# Editing a minibinder against the N-terminal domain of a cobalamin-independent synthase

The target was the N-terminal domain of a cobalamin-independent synthase from Desulfovibrio.

Target sequence: MQTHILGFPSIGRHRELKLALESFWRGDTCAQTLKETAHNLQHQHWNIQQQAGLTHVATGDFSLYDRMLDTSIMLGAIPSRFAPCDRGGKDESARYFAMARGDASRNIPALEMTKWLDTNYHYLVPEIEPDAVWTPGEHPLLEATMRAAALGFSPKPAVIGPFTWLALAKGQAKADPHSP

Starting binder: VRRYYFKVVVGGTKIPVEVEDPADDDDDDDDVEKLILAFVALFFGGSKNSDEAFAELLSILRHN

Computed backbone of the complex, before any changes:
Amino acid sequence: MQTHILGFPSIGRHRELKLALESFWRGDTCAQTLKETAHNLQHQHWNIQQQAGLTHVATGDFSLYDRMLDTSIMLGAIPSRFAPCDRGGKDESARYFAMARGDASRNIPALEMTKWLDTNYHYLVPEIEPDAVWTPGEHPLLEATMRAAALGFSPKPAVIGPFTWLALAKGQAKADPHSP
Amino acid sequence: VRRYYFKVVVGGTKIPVEVEDPADDDDDDDDVEKLILAFVALFFGGSKNSDEAFAELLSILRHN
């Protein structure tokens, strides 16, 4: 079995998560139900790691859809076209999945998906807008890490580094007005 | 080296953090390590806003 560095899984690696996502996308279940499913799966994964004799359990390797997307969300790198999809946490899942899959009702295209270098793994390409205003994002890695600790595990967060995130992004990074 | 290991304070406790950055081409530069740690701190509720940390990252990438 081969795994990505930092455990880059494709979406749908867990049948339970896939079914929960499809149910949520159909409108059969709410965002809270999806969140509870994700939390239960994470807890099961941490139990398996601890039972296997690991002293630390991984956080940050779990994603609802894509780890590059998760990183972009944590950095606040949200393209302006997605602003109408969710505001202030009322339905953060709607904006997340609009970024991943598009929003047909608003005619908003998704982020591009492309292959990770010379592998069969795909990721959602971050977009850096030249006039973007970066806002503080939620801290899902902090939340998961604190939750693992509260459940009695010893967490070891795993993150994608900034040079890789930026190298895989597209668009113009013109945040510096003093560029020579 | 494309992997970095740090300790970060979360809820008053130091925890180990692993950073994987295969696009990083210089594993012996102390300034790069400091930037990566500052960037990672944003994921754990650091006080700097994203614009400030992003501007620092862009500045370093433009000089490489």
């Amino acid at each position: 079995m081969q795994t990505h560095i930092l455990g880059f899984p494709s979406i749908g690696r867990h049948r339970e998560l896939k079914l929960a996502l499809e149910s949520f996308w159909r409108g059969d279940t709410c965002a809270q139900t999806l969140k509870e499913t994700a939390h239960n799966l994470q807890h099961q994964h941490w139990n398996i790691q601890q039972q296997a004799g690991l002293t630390h359990v991984a956080t940050g390797d779990f994603s609802l859809y894509d780890r590059m997307l998760d990183t972009s969300i944590m950095l606040g790198a949200i393209p302006s076209r997605f602003a109408p999809c969710d505001r202030g946490g009322k339905d953060e899942s709607a904006r997340y999945f609009a970024m991943a899959r598009g929003d047909a009702s608003r005619n908003i295209p998704a982020l591009e998906m492309t292959k990770w270098l010379d592998t069969n793994y795909h990721y959602l390409v971050p977009e850096i807008e030249p006039d973007a205003v970066w806002t503080p994002g939620e801290h899902p890695l902090l939340e998961a890490t604190m939750r693992a600790a509260a459940l009695g595990f010893s967490p070891k967060p795993a993150v994608i580094g900034p040079f890789t995130w930026l190298a895989l992004a597209k668009g113009q990074a013109k945040a510096d007005p003093h560029s020579p | 080296v494309r992997r970095y290991y740090f300790k970060v304070v979360v809820g008053g406790t130091k925890i180990p953090v692993e950073v994987e950055d295969p696009a990083d081409d210089d594993d012996d530069d102390d300034d790069v390590e400091k930037l990566i740690l500052a960037f990672v701190a944003l994921f754990f509720g650091g006080s700097k806003n994203s614009d400030e940390a992003f501007a620092e990252l862009l500045s370093i990438l433009r000089h490489n």

All structures and changes in binding described here were predicted by computer, and none was measured.

## 1. T13V, P22L and D26I

The first mutant was expected to neither help nor hurt binding, so the starting design remained the parent. In the binder's loop, L22 lay against target T164 as the proline had and added a backbone hydrogen bond to it, while I26 reached target F163. Binder V10 also met target L142. However, binder A23 lost its hydrogen bond and packing with T164, and binder D24 left F163, so gains and losses may have cancelled. Position 13 had no lasting contact in either form.

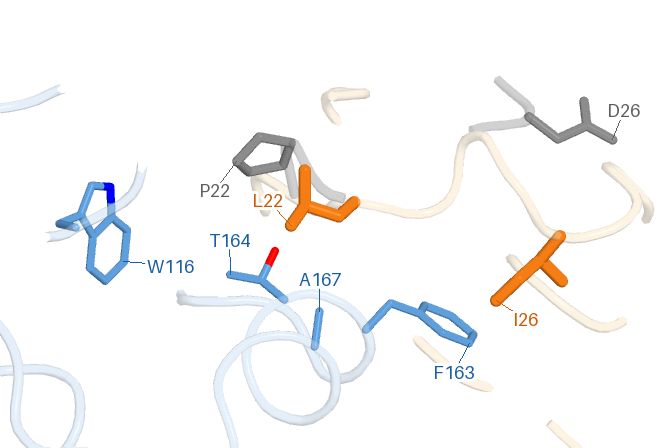
P22L and D26I near target W116, F163, T164 and A167, with old side chains in gray, new ones in orange and target residues in blue. Throughout, dashed lines are the polar contacts of just the one model drawn; a bond that most other predictions lack is treated as absent in the text.

## 2. D21E and D31L

This pair was expected to hurt binding severely. Binder D21, at the end of the second strand, had rested on target G161 and F163 and hydrogen-bonded to F163 and T164. D31, in the first helix, had no regular partner. The edits lengthened one acid and made the other hydrophobic, but the mutant could not be placed reliably on the target, leaving the cause unresolved.

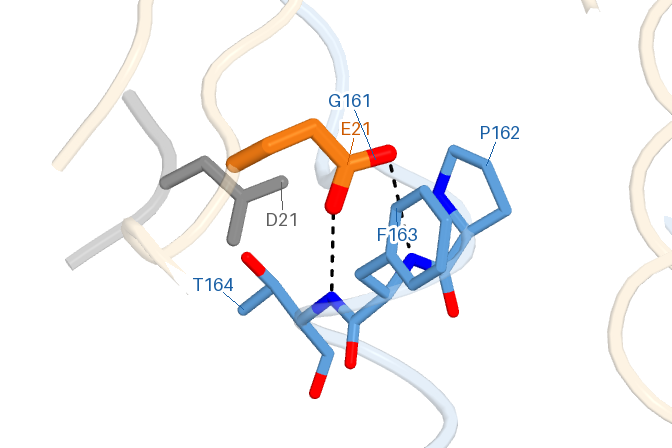
D21E beside target G161, P162, F163 and T164.

## 3. D21E and L42G

Combining D21E with L42G was also expected to hurt badly. The backbone of binder L42, in the first helix, had hydrogen-bonded to target H139. Glycine can make such a bond, but it offers no side chain and tends to destabilize helices, which may have mattered. No dependable complex emerged, and the shared D21E edit had not been tested alone.

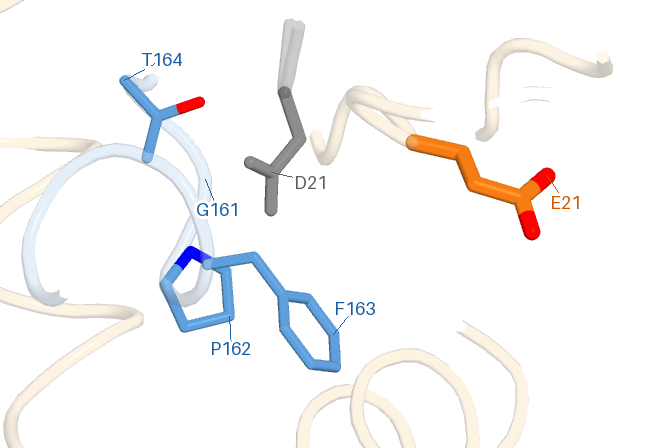
D21E, overlaid on the parent's pose, with target G161, P162, F163 and T164.

## 4. P16L and L61Y

A large loss of binding was predicted for P16L with L61Y. Binder P16, in the second strand, had touched target H56 and K156, and L61, in the second helix, had leaned on target L166. Tyrosine might have been too bulky for that leucine pairing, although the mutant's position was too uncertain to check.

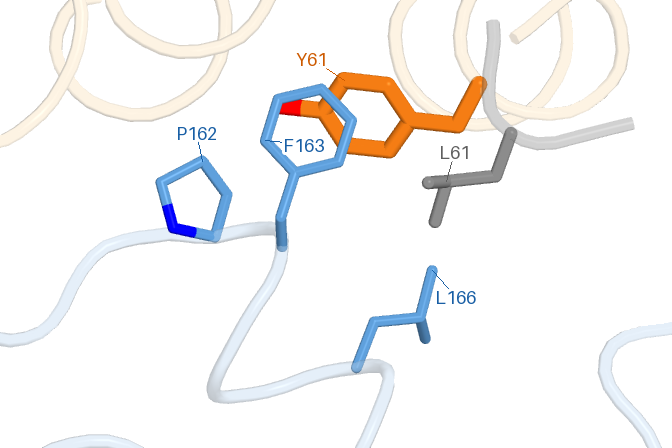
L61Y, overlaid on the parent's pose, with target P162, F163 and L166.

## 5. R3V, S50K and F54D

Together these edits were expected to hurt greatly. Binder R3 had no persistent contact and S50 only grazed target W134, whereas F54, in the second helix, had packed against target W134 and W165. Replacing a ring with a charge between tryptophans was the likeliest cost, but neither a credible pose nor a single-edit mutant was available to confirm it.

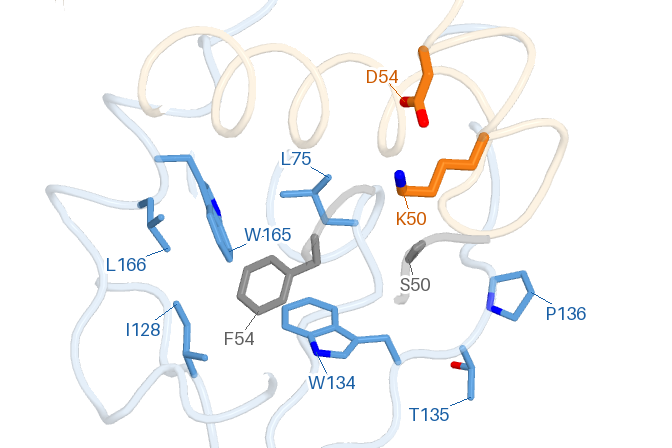
F54D and S50K, overlaid on the parent's pose, with target L75, I128, W134, T135, P136, W165 and L166.

## 6. Y5L, V17I and E18F

This mutant was expected to bind far more weakly than the parent, and its placement was uncertain. Binder Y5 had brushed target K156, and V17 had rested on target P157. Binder E18 had formed a salt bridge with K156 and paired its backbone with target P157 and V159, joining a strand of each protein. Phenylalanine could not supply the salt bridge, though the other edits may have contributed as much.

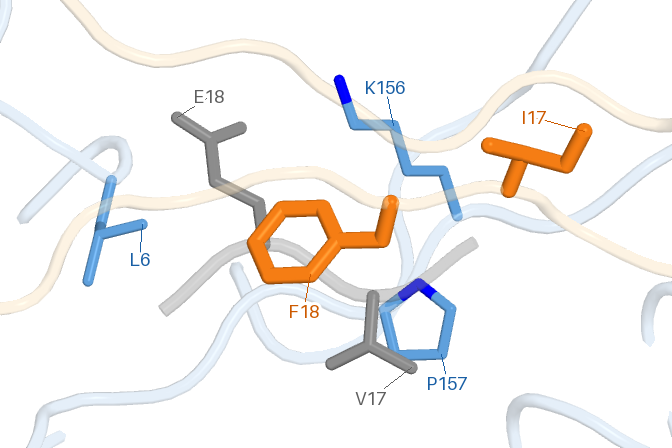
E18F and V17I, overlaid on the parent's pose, with target L6, K156 and P157.

## 7. I36E, F44Y and L61W

The expected harm from these edits was again large. All replaced hydrophobic contacts made by the binder's helices: I36 with target P162 and F163, F44 with target L141, L142 and P157, and L61 with target L166. A charge, a hydroxyl and a much larger ring could each have disturbed that packing. With no trustworthy model of the complex, their effects could not be separated.

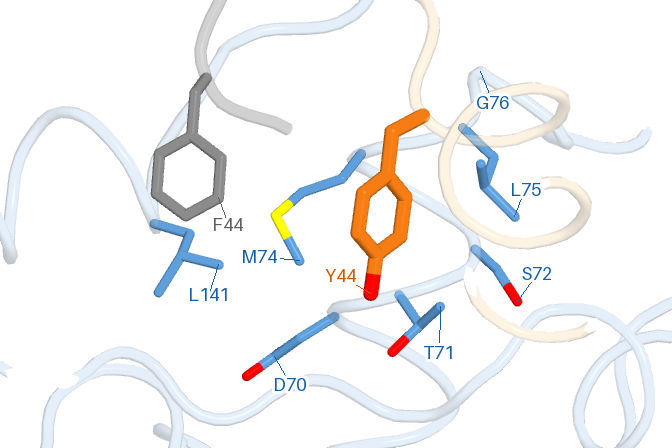
F44Y, overlaid on the parent's pose, with target D70, T71, S72, M74, L75, G76 and L141.

## 8. V19L and F43I

V19L and F43I were expected to hurt heavily. Binder V19, in the second strand, had sat against target V159, while F43, in the first helix, had spanned target M74, L75, L141 and V159. No clear binding mode was found. Since both replacements were still hydrophobic, the result suggested that this patch was sensitive to side-chain shape.

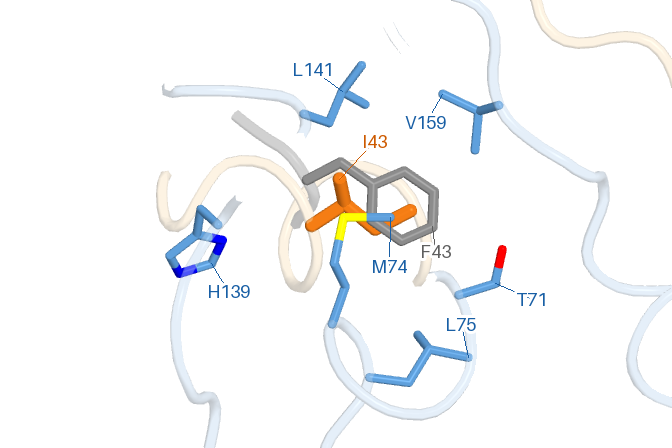
F43I among target T71, M74, L75, H139, L141 and V159.

## 9. I15L, E20Q and A23P

These edits were expected to hurt, though less drastically. Binder I15 had touched target P157, and E20 had packed on target I5 while pairing its backbone with target V159 and G161. Binder A23 had lain against target F163 and T164, with a backbone hydrogen bond to the latter. Proline lacks an amide hydrogen and restricts the chain, so it may have upset this loop, but the pose was too doubtful to tell.

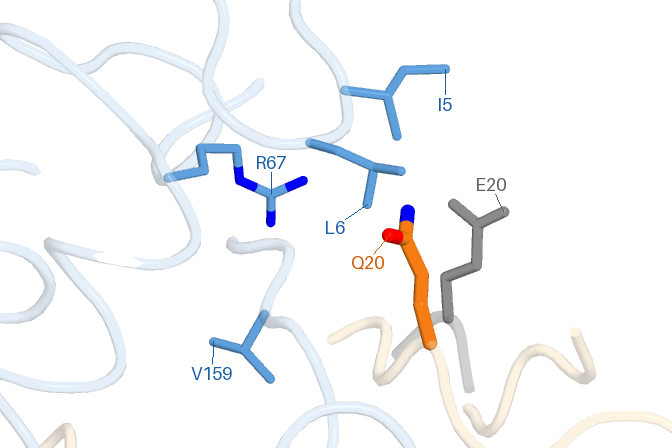
E20Q near target I5, L6, R67 and V159.

## 10. E18I and F44W

Predicted binding fell sharply with E18I and F44W. Isoleucine removed the charge that binder E18 had paired with target K156, and tryptophan enlarged the ring that had fitted against target L141, L142 and P157. Either could have contributed, and the mutant had no settled position from which to judge.

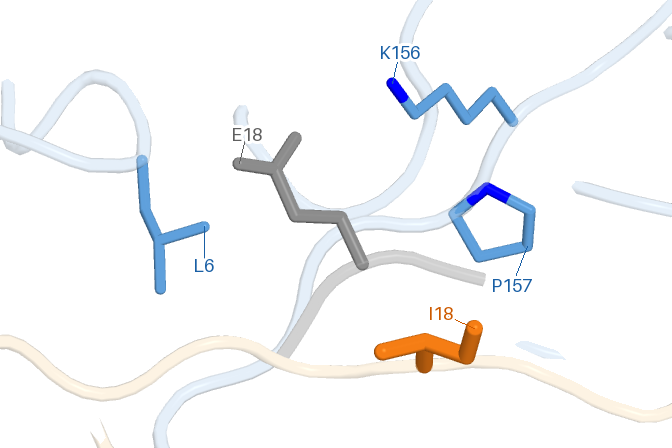
E18I, overlaid on the parent's pose, with target L6, K156 and P157.

## 11. E20A, I36L and F43H

This combination was expected to hurt a great deal, and it yielded no reliable complex. It shortened binder E20 beside target I5, reshaped I36 beside target P162 and F163, and put a polar ring at position 43, facing target M74, L75, L141 and V159. As in mutant 8, losing the large nonpolar face of F43 was a plausible but unproven cause.

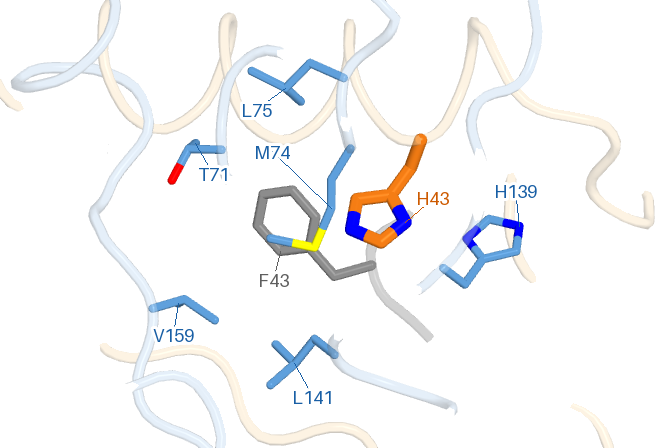
F43H, overlaid on the parent's pose, with target T71, M74, L75, H139, L141 and V159.

## 12. T13V, D24V and D26I

These edits were expected to help, and the mutant became the new parent. In the binder's loop, V24 packed against target F163 as D24 had, while positions 13 and 26 made no consistent contact before or after. Valine probably suited the aromatic ring better than a charged aspartate did. Mutant 1 had shared T13V and D26I without benefit, which pointed toward D24V, but its P22L edit clouded the comparison.

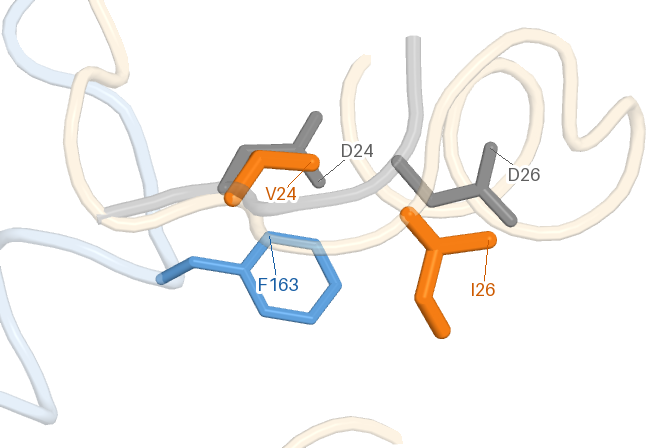
D24V and D26I with target F163.

## 13. D21E, K34R and L35V

Added to the new parent, this set was expected to help further and was carried forward. The binder shifted on the target. In its first helix, K34 had lacked a stable partner, but R34 hydrogen-bonded to the backbone of target E129, P130 and A132 and lay against target W134. Arginine's broad, flat tip is well suited to engaging several backbone carbonyls. Binder L35 had touched target F163, whereas V35 nestled among target W134, P162, W165 and L166.

Binder E21 retained the aspartate's contacts with target G161, F163 and T164, so glutamate was tolerated here despite mutants 2 and 3. Elsewhere, binder E20 gained a salt bridge with target R67, V10 and E18 met target L142 and A158 respectively, and P16 left target H56 and K156. The new helix contacts offered a reasonable explanation, although no edit was isolated.

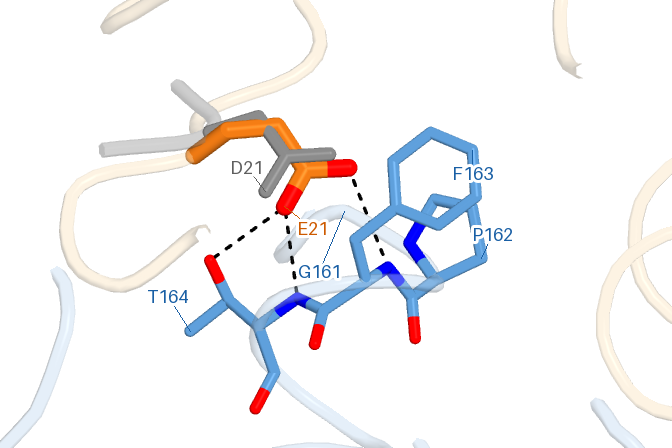
D21E alongside target G161, P162, F163 and T164.

## 14. E18N, P22D and D25Q

This mutant was expected to hurt binding, and the parent was kept. Binder N18 preserved the strand pairing with target P157 and V159, and added packing on target K156 and a hydrogen bond to the P157 backbone. Binder D22 stayed against target W116, exchanged packing on target T164 for a backbone hydrogen bond, and reached target A175. Position 25 went from skimming target K174 to skimming Q172. These contacts did not readily explain the decline, though a charge against W116 may have been costly.

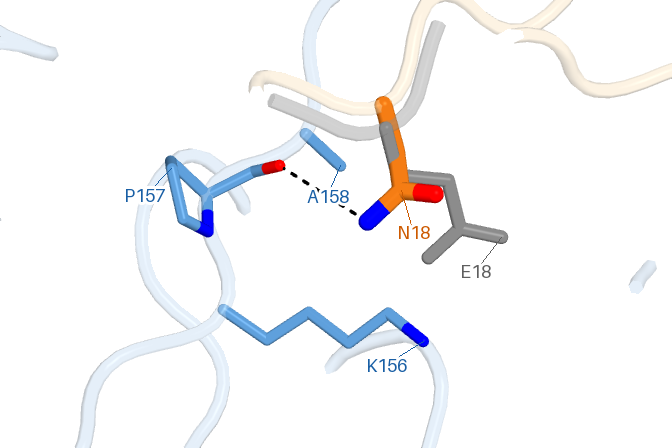
E18N beside target K156, P157 and A158.

## 15. V19I and L42V

V19I with L42V was likewise expected to hurt and was not retained. Binder V19 had packed on target V159, but the larger I19 only grazed V159, G161 and P162. Binder V42 kept the leucine's contacts with target M74 and H139, including the backbone hydrogen bond, but no longer reached P136. Nearby, binder A38 left target W134 and F43 traded target H139 for M74, while F39 and L57 gained contacts. The original side chains seemed to fit more snugly.

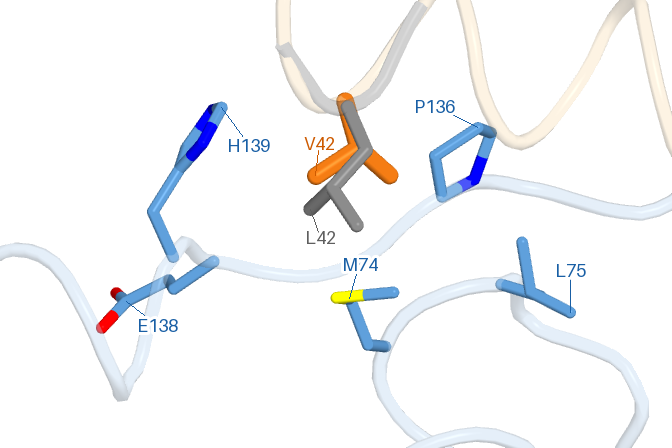
L42V with target M74, L75, P136, E138 and H139.

## 16. P22L and V32A

P22L and V32A were expected to help, and both were kept. Binder L22 gave up the proline's contact with target W116, stayed against target T164 and formed a backbone hydrogen bond to it, perhaps because leucine restored an amide hydrogen. In the first helix, V32 had brushed target F163 and L166, and A32 brushed only L166. Binder I60 gained packing on F163, while E20 lost its salt bridge with target R67. P22L had brought no net gain in mutant 1, so the benefit may have depended on V32A or on the intervening edits.

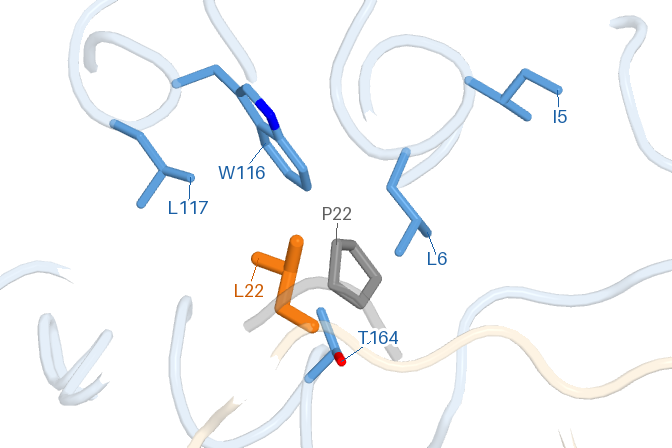
P22L near target I5, L6, W116, L117 and T164.

## The final design and the target's preferences

Mutant 16 was the best design overall, with a confidently modelled interface and far better predicted binding than the start. It carried T13V, D21E, P22L, D24V, D26I, V32A, K34R and L35V.

Final binder: VRRYYFKVVVGGVKIPVEVEELAVDIDDDDDAERVILAFVALFFGGSKNSDEAFAELLSILRHN

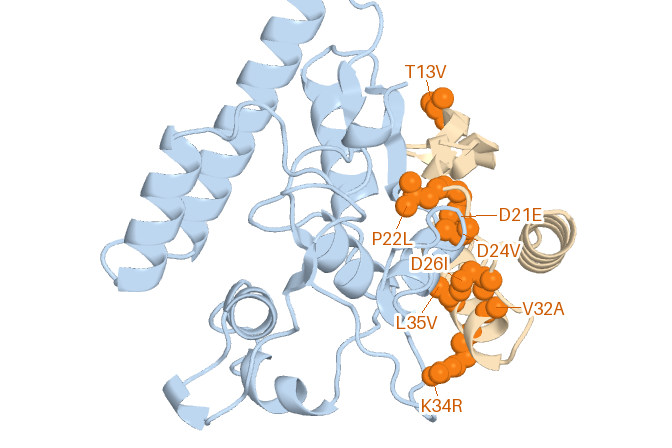
The final complex, with the target in pale blue, the binder in pale orange and side chains that differ from the start as orange spheres.

The predictions favored a binder strand whose backbone, at positions 18 and 20, paired with target P157, V159 and G161. They favored a compact valine at binder position 19, an aspartate or, in the right setting, glutamate at 21 to hydrogen-bond with target F163 and T164, and a backbone at 22 able to bond with T164.

Hydrophobic side chains carried much of the rest. Binder V24, I26, I36, L57, I60 and L61 gathered around target F163, and V35 fitted among target W134, P162, W165 and L166. Binder F39, L42 and F43 covered the patch formed by target M74, L75, P136, H139, L141 and V159. At the margins, the preferred design had R34 bonding to the target backbone at E129 and A132, and the acids D29 and D31 pairing with target K170.

The predictions disfavored mutants that put charged or polar groups at hydrophobic binder positions 36, 43 or 54, enlarged the side chains at 19, 44 or 61, shortened L42, or replaced E18 or E20. Because those edits always came with others, each is a caution rather than a firm rule.